# Reviewing an antibody interface with 30S ribosomal protein S23

An arginine projects from a helix of the target, 30S ribosomal protein S23, and meets both chains of the starting antibody Fv. A glutamate pairs with its charge, phenylalanines lie against it, and a light-chain loop offers it a backbone hydrogen bond.

Target sequence: MHNFKELRVWKDSIELAKLVYKATALFPQDERYGLTSQINRAVVSVPSNIAEGAGRGSDKEFGQFLRIALGSAFELETQLILAESFGFVKQPQYSDLITKNEGVQKMLNGFINMLDRKGRVS

Starting Fv: VH: QVELVQSGAEVKKPGESLKISCKGSGYNFTNSYIGWVRQAPGKGLEWMGEINPTSSYTEYSPSFQGQVTISADKSISTAYLQWSSLKASDTAMYYCARFLYGSFYYMYWGQGTLVTVSS VL: DIALTQPASVSGSPGQSITISCTGTSSDDGGFVFFSWYQQHPGKAPKLMIYEVSKRPSGVSNRFSGSKSGNTASLTISGLQAEDEADYYCSSGDFFSTRIVFGGGTKLTVL

This is the structural model for those sequences.
Amino acid sequence: MHNFKELRVWKDSIELAKLVYKATALFPQDERYGLTSQINRAVVSVPSNIAEGAGRGSDKEFGQFLRIALGSAFELETQLILAESFGFVKQPQYSDLITKNEGVQKMLNGFINMLDRKGRVS
Amino acid sequence: QVELVQSGAEVKKPGESLKISCKGSGYNFTNSYIGWVRQAPGKGLEWMGEINPTSSYTEYSPSFQGQVTISADKSISTAYLQWSSLKASDTAMYYCARFLYGSFYYMYWGQGTLVTVSS
Amino acid sequence: DIALTQPASVSGSPGQSITISCTGTSSDDGGFVFFSWYQQHPGKAPKLMIYEVSKRPSGVSNRFSGSKSGNTASLTISGLQAEDEADYYCSSGDFFSTRIVFGGGTKLTVL
């Protein structure tokens, strides 16, 4: 079992969530229950699933939750693309968020692949 | 163009304080970590620690915890490495370097700051 | 804690290929997944040659290649040239900490 607060991917996903909330706080009020809510839910799900996976008793379960976190990061990317298309988030903030989210995705994918390799041995 | 420009060489005596700087340009300073790497004369590279300029969170190598202070001022895109009391063993080249989220590698390096501590 | 072991030196002749190894200490959790390699000429800052095991930054010759088997990363330099003479450092982190580790360095001599 791993201390999830020591994981770089968790720390980076927490920082991403804070930045996304700053961005969505400026979205039109009409999106409060639309795109704002969807983006905020997706970005919170990333560190939440990392933490839940770390609390599980096996690397297999950890990998399963990391895959859920990765799915949420892809969902977030899609929603940020839409938000930029609608003018709700602009440069350079949009590129900053996308870059950070891509970094989280890369780390999750590497982590999953490492756990998969380890699980095959056992 | 991404650049990391460090402050100039320093000649100091044991017991003196020192703060050296690393100024980033050509990128969003808050999109990456700044790490500090020591290289004693004729020796290899040693990771000292890093800072996330957005949150000011720092991580130190166990060998350097309590020995130096890493800080940043994001308003001027600058990271710092600081000693409260230098020792002769602190004589070394000090590099700052930048890595992006999701990586463990330093794409961009400062030119280095030579710190010489002798009586 | 995590350590990376490199040979102290390697040598080769112009036109030959050489390989520098870098071995991590922990095999149980697969810890070293983001191996990178740096070249350092005397008096110069390190230069990233290989990242994420096998990727080259823009401007780095395809004579430099990287690979990994288990916890051992390898840097291969083909078609050795005089300017390849330098110190080479591997580096890695792991997914369970934020710390970065450098190997002890390998001096490459081109004879």

Every structure and outcome here is a computational prediction, and none comes from an assay. Binder residues are labelled heavy or light and numbered sequentially along each chain, not by an antibody scheme.

The arginine is target R8, and its partners are heavy E50, F99 and F104 and light T98. Elsewhere on this largely helical site, the heavy chain hydrogen-bonds to target K11, D12, E15, D96 and K100, while light F95 and F96 cover a nonpolar patch around target M107, F111 and M114. Each variant is built on the running best, initially this Fv, and compared with it.

## 1. Heavy E59D

Heavy E59, in CDR-H2, only grazes target K11. Shortening it to aspartate is predicted to be harmless but brings no gain, so glutamate stays. D59 has no lasting target contact, and heavy Y101 stops resting against target D12. Keeping the charge at so marginal a contact probably leaves little to change.

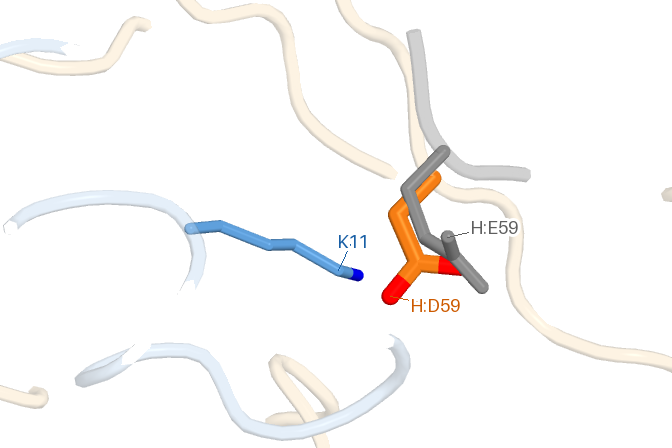
Heavy E59D is shown beside target K11, with the old side chain gray, the new one orange and the target residue blue. Only one of the repeated predictions is pictured each time, with dashes for its possible hydrogen bonds; the text counts only contacts that most of the models share.

## 2. Heavy F104E

Glutamate replaces heavy F104, a CDR-H3 ring that lies against target R8. The variant comes out behind in the prediction and is dropped. It cannot be placed reliably on the target, so its contacts are unknown. An acid might seem a natural partner for arginine, but R8 already has heavy E50 and may gain more from a flat aromatic face.

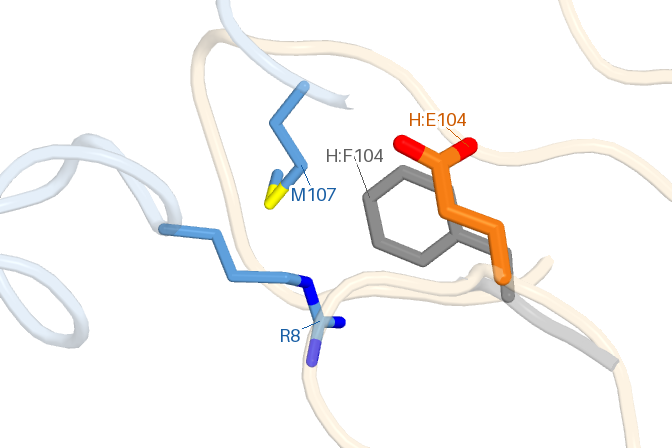
Heavy F104E is shown with target R8 and M107.

## 3. Heavy F104T

The same ring against target R8 now becomes threonine. The modelled interface deteriorates, and phenylalanine is retained. Heavy T104 makes no consistent contact with the target. Since a neutral replacement also does harm, losing the ring's packing is a likelier common cause than charge alone.

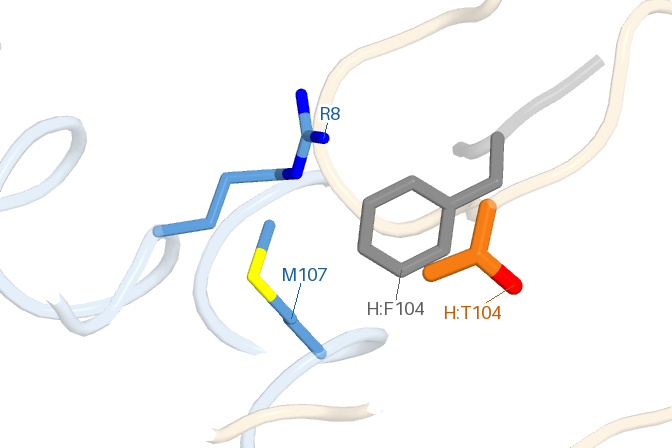
Heavy F104T appears alongside target R8 and M107.

## 4. Heavy N31F, heavy F104L and light S97D

Heavy N31, in CDR-H1, hydrogen-bonds to target D96, heavy F104 rests on target R8, and light S97, in CDR-L3, brushes target E6. With phenylalanine, leucine and aspartate in their respective places, the Fv is predicted to bind more weakly, and none is kept. No dependable structure emerges. Removing the F104 ring again may contribute, but the substitutions cannot be judged separately.

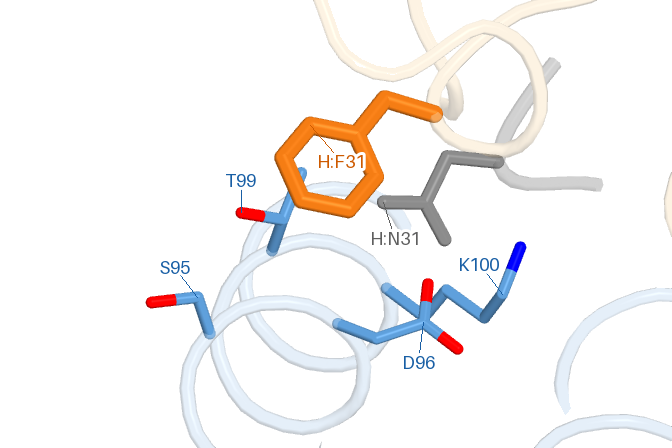
Heavy N31F is shown with target S95, D96, T99 and K100.

## 5. Light F96H

Histidine replaces light F96, which sits in CDR-L3 against target H2, F111 and M114. The substitution is predicted to be harmful and is set aside. Light H96 still meets H2 but no longer packs against F111 or M114. A smaller, more polar ring plausibly covers these nonpolar side chains less well, and no new contact compensates.

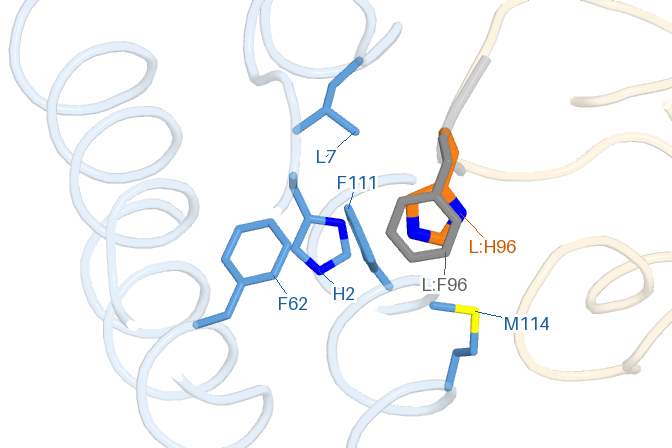
Light F96H is drawn among target H2, L7, F62, F111 and M114.

## 6. Heavy N31H

Heavy N31, with its hydrogen bond to target D96, changes on its own to histidine. This variant comes out ahead in the prediction and becomes the running best. H31 preserves the bond and also lies against target S95, D96 and T99. The imidazole seems to suit this polar stretch of helix by adding surface while still hydrogen-bonding.

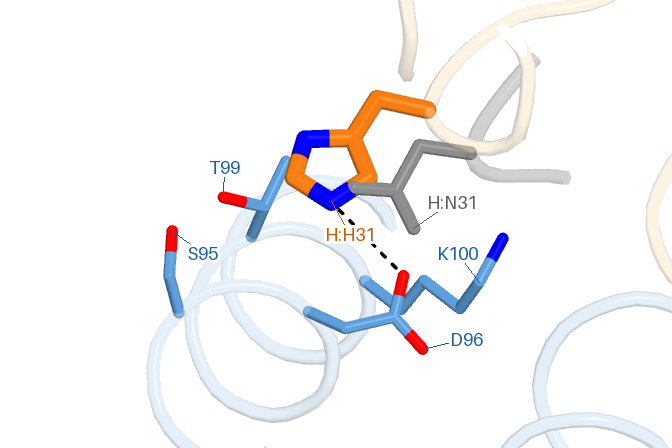
Heavy N31H appears with target S95, D96, T99 and K100.

## 7. Heavy S55T, heavy S103D and light F95Y

Heavy S55, in CDR-H2 and just within reach of target E15, becomes threonine. Heavy S103, in CDR-H3 with no stable target partner, becomes aspartate. Light F95, covering target M107, G110, F111 and M114 from CDR-L3, becomes tyrosine. The modelled interface improves, and all three are carried forward.

Heavy T55 hydrogen-bonds to E15 and touches target L19, heavy D103 forms a salt bridge with target K106, and light Y95 covers the same patch as before. Nearby, heavy Y57 trades its hydrogen bond to target K11 for packing against E15, and heavy E59 settles against K11. The added polar pairings could explain the gain, though no substitution is isolated.

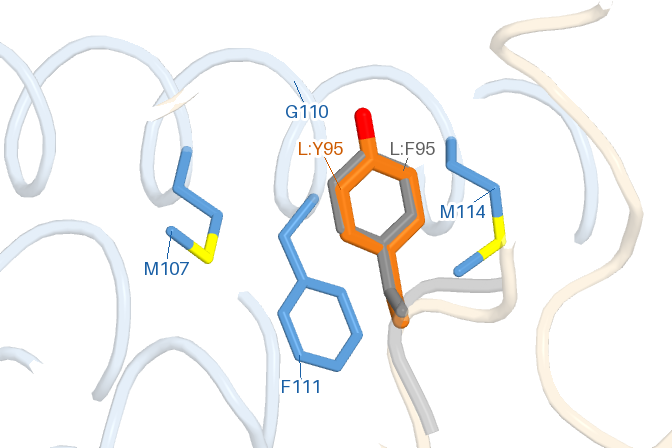
Light F95Y is shown with target M107, G110, F111 and M114.

## 8. Heavy Y33R, light Y95I and light S97Y

Arginine replaces heavy Y33, which hydrogen-bonds to target D12 from CDR-H1. Isoleucine replaces light Y95 on the nonpolar patch, and tyrosine replaces light S97, which skims target E6 and R8. The variant is predicted to bind far more weakly and is discarded.

Heavy R33 forms a salt bridge with D12 but brings positive charge close to R8. Light I95 retains only target F111, light Y97 leans on E6, and heavy T55 loses its E15 hydrogen bond and its contact with target L19. Charge repulsion and poorer coverage of the patch are both plausible causes.

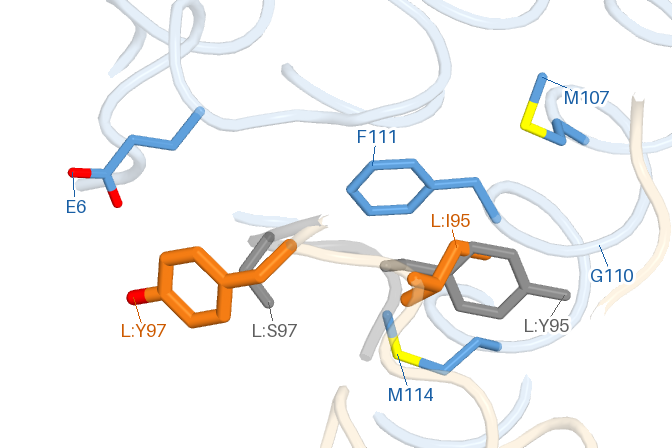
Light Y95I and S97Y are drawn with target E6, M107, G110, F111 and M114.

## 9. Heavy G102T

Heavy G102, in CDR-H3, passes close to target G103, K106 and M107 with little contact. With threonine here, the modelled interface deteriorates sharply, so glycine stays. The variant has no trustworthy placement to explain why. A side chain that branches next to the backbone may crowd the helix or distort the loop.

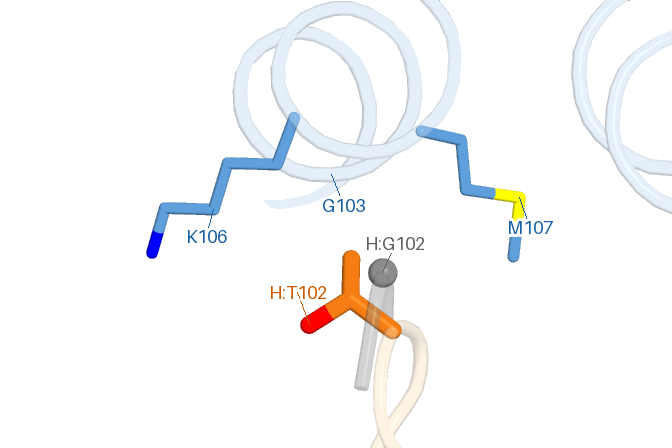
Heavy G102T appears beside target G103, K106 and M107.

## 10. Heavy T55I, heavy F104Y and light T98I

Heavy T55, which bonds to target E15 and touches L19, becomes isoleucine. Heavy F104, now against target R8 and M107, becomes tyrosine. Light T98, a CDR-L3 residue that lies against target R8 and K11 and bonds through its backbone to E6 and R8, becomes isoleucine. The combination comes out far behind in the prediction and is not kept. Its binding geometry is uncertain, so contacts offer no explanation. Two hydroxyls are removed and another is added, and any of these changes could matter.

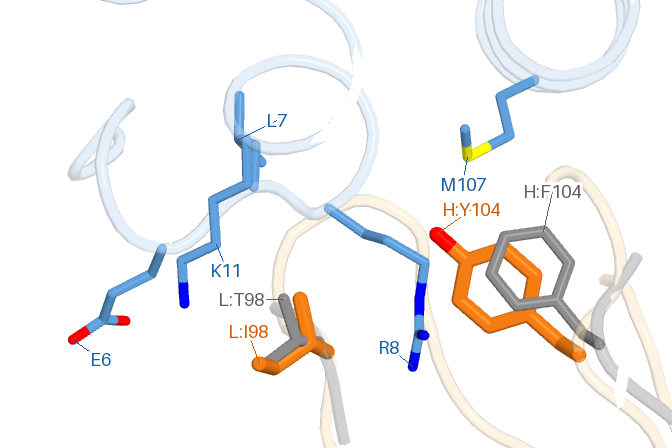
Light T98I and heavy F104Y are shown with target E6, L7, R8, K11 and M107.

## 11. Heavy T54L

Leucine replaces heavy T54, a CDR-H2 residue that now touches target L19 and K100 and hydrogen-bonds to the latter. The substitution is predicted to be helpful and joins the running best. L54 rests against target L19 and D96, and heavy Y101 gains contact with target T99. Hydrogen bonds from the heavy T30 backbone to K100 and from heavy T55 to target E15 also disappear, suggesting that nonpolar packing near L19 outweighs the polar contacts given up.

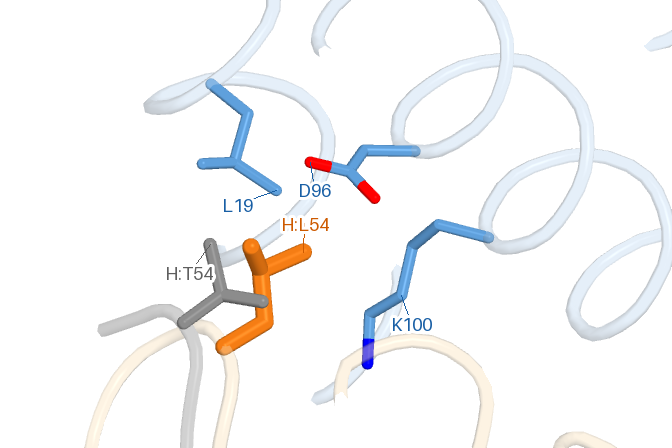
Heavy T54L is drawn with target L19, D96 and K100.

## 12. Light V33F

Light V33, in CDR-L1, by now makes only glancing contact with target M114. Enlarging it to phenylalanine leaves the prediction about level, and valine remains. The ring finds no steady partner, so the extra bulk probably lies outside the interface.

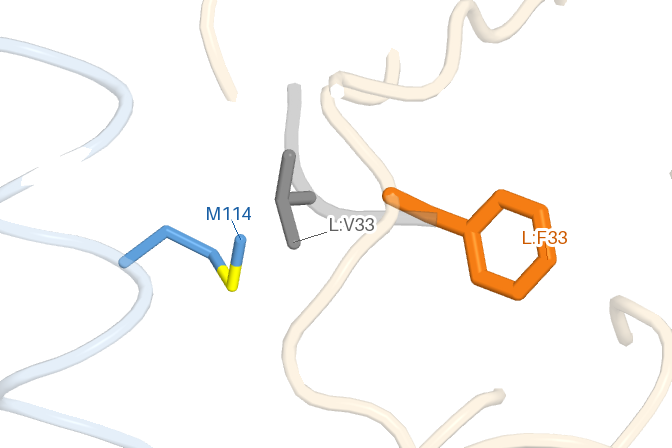
Light V33F is shown with target M114.

## 13. Heavy D103E

Heavy D103, the salt-bridge partner of target K106, is lengthened to glutamate. The modelled interface is essentially unchanged, and aspartate is kept. E103 forms the same bridge, which suggests that charge matters more than reach when the partner is a flexible lysine.

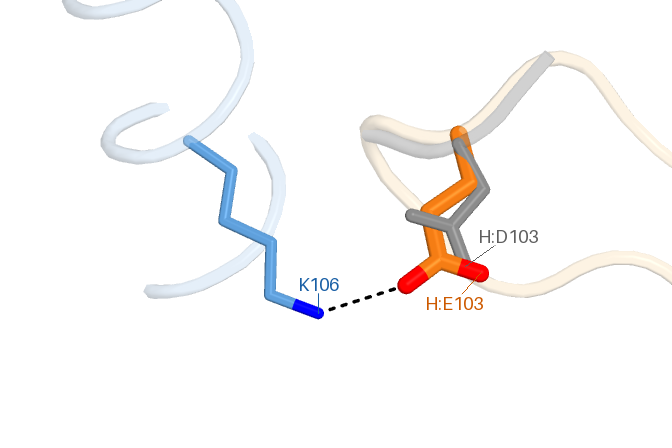
Heavy D103E appears with target K106.

## 14. Heavy L54W, heavy T55I and heavy G102N

Tryptophan replaces heavy L54, which touches target L19 and D96, and isoleucine replaces heavy T55, also on L19. Asparagine replaces heavy G102, at the fringe of target G103, K106 and M107. Together they are predicted to be harmful, and the running best stands.

The Fv shifts on the target. Heavy W54 spreads across target D12, E15, L16, L19 and K100, heavy I55 meets E15, and heavy N102 hardly reaches K106. Heavy H31 moves its packing from target S95 and D96 to K100. The large indole may gain its contacts by displacing its neighbours, although the other substitutions could be responsible.

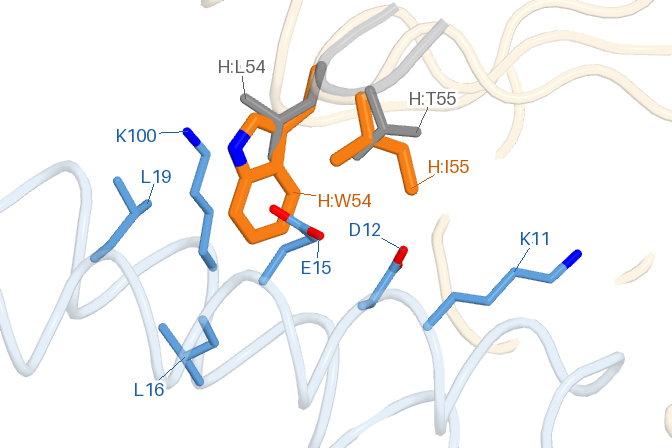
Heavy L54W and T55I are shown with target K11, D12, E15, L16, L19 and K100, with the old binder laid onto the new pose.

## 15. Light F96R

Light F96, now nestled among target H2, L7, F62, F111 and M114, becomes arginine. The substitution is predicted to be harmless, but without a gain it is not adopted. R96 only brushes target H2, E6, L7 and F111. Light F32 gains contact with target L115, while heavy F104 loses target M107. The new L115 contact may compensate, but the contacts do not clearly explain why arginine is tolerated when histidine is not.

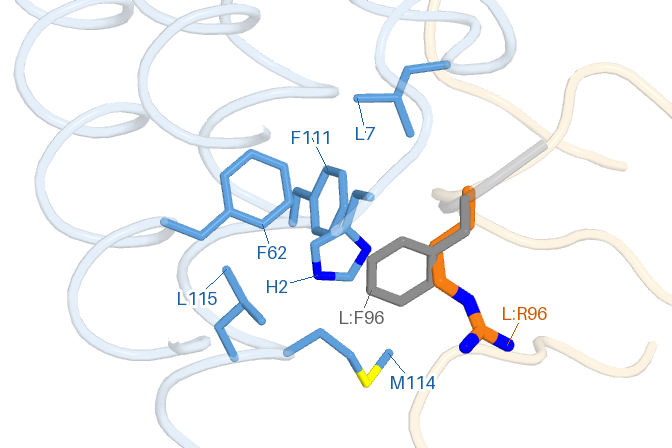
Light F96R is drawn among target H2, L7, F62, F111, M114 and L115.

## 16. Heavy N52D

Heavy N52, in CDR-H2, has only slight contact with target K100. With aspartate in its place, the Fv is predicted to bind more tightly and becomes the running best. D52 forms a salt bridge with K100. Because the two side chains are nearly the same shape, the added charge is the likely reason.

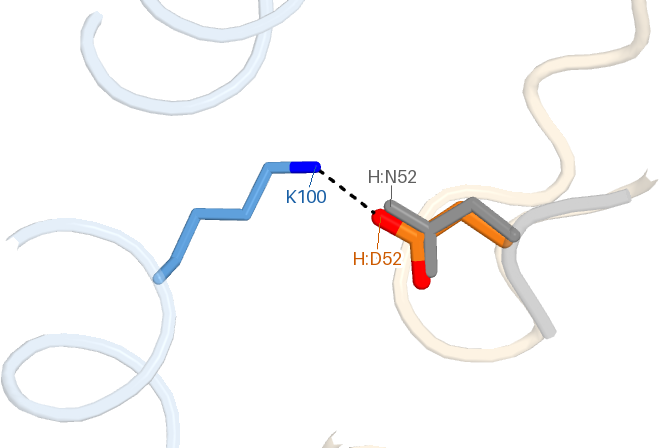
Heavy N52D is shown beside target K100.

## 17. Heavy G102E

Glutamate replaces heavy G102, still in faint contact with target G103, K106 and M107. The variant comes out neither ahead nor behind in the prediction, so glycine is retained. E102 lies against K106 and takes over the salt bridge from heavy D103, whose backbone now bonds to target R8, while heavy F99 loses its R8 packing. The exchange appears to cancel out. The position can evidently hold a side chain, perhaps because glutamate is unbranched near the backbone and finds a charged partner.

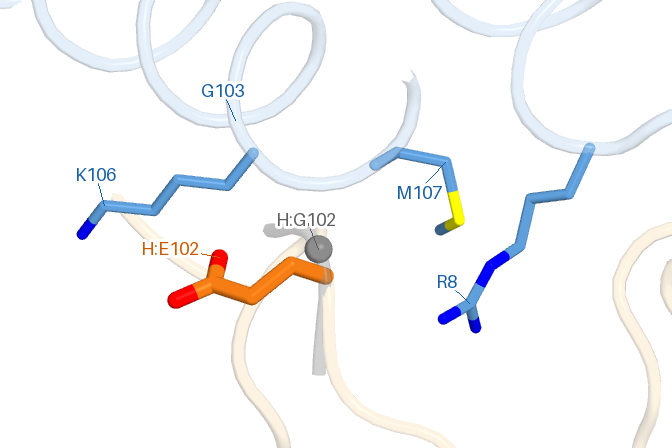
Heavy G102E appears with target R8, G103, K106 and M107.

## The resulting design

The overall best is variant 16, which carries heavy N31H, N52D, T54L, S55T and S103D together with light F95Y. It comes out far ahead of the starting Fv in the prediction, and its interface is modelled with confidence.

Final Fv: VH: QVELVQSGAEVKKPGESLKISCKGSGYNFTHSYIGWVRQAPGKGLEWMGEIDPLTSYTEYSPSFQGQVTISADKSISTAYLQWSSLKASDTAMYYCARFLYGDFYYMYWGQGTLVTVSS VL: DIALTQPASVSGSPGQSITISCTGTSSDDGGFVFFSWYQQHPGKAPKLMIYEVSKRPSGVSNRFSGSKSGNTASLTISGLQAEDEADYYCSSGDYFSTRIVFGGGTKLTVL

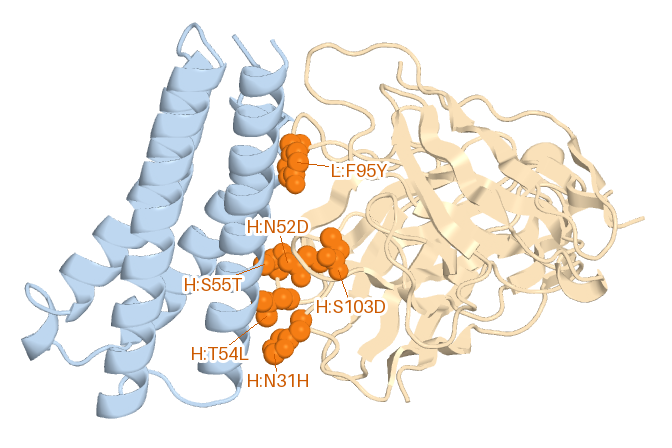
The whole final complex is shown with the target pale blue, the binder pale orange and the side chains that differ from the start as orange spheres.

## What this target wants from a binder

The predictions favor surrounding target R8 with an acid at heavy 50, phenylalanines at heavy 99 and 104, and the backbone of light T98. The evidence is clearest for F104, where both single replacements do harm. They also favor acids facing the target's lysines: heavy D52 for K100, heavy E59 for K11, and either aspartate or glutamate at heavy 103 for K106. Of these, only D52 shows a benefit in isolation, and a second acid near K106 adds nothing.

For packing, the predictions prefer histidine at heavy 31 against target S95, D96 and T99, and leucine at heavy 54, accompanied by T55, against target L19. Aromatic rings at light 95 and 96 cover the patch around target F111 and M114, although position 96 also tolerates arginine.

The single substitutions to avoid, by these predictions, are glutamate or threonine at heavy 104, threonine at heavy 102 and histidine at light 96. Positive charge beside target R8, isoleucine at light 95 or heavy 55, and tryptophan at heavy 54 also deserve caution, though each is seen only alongside other substitutions.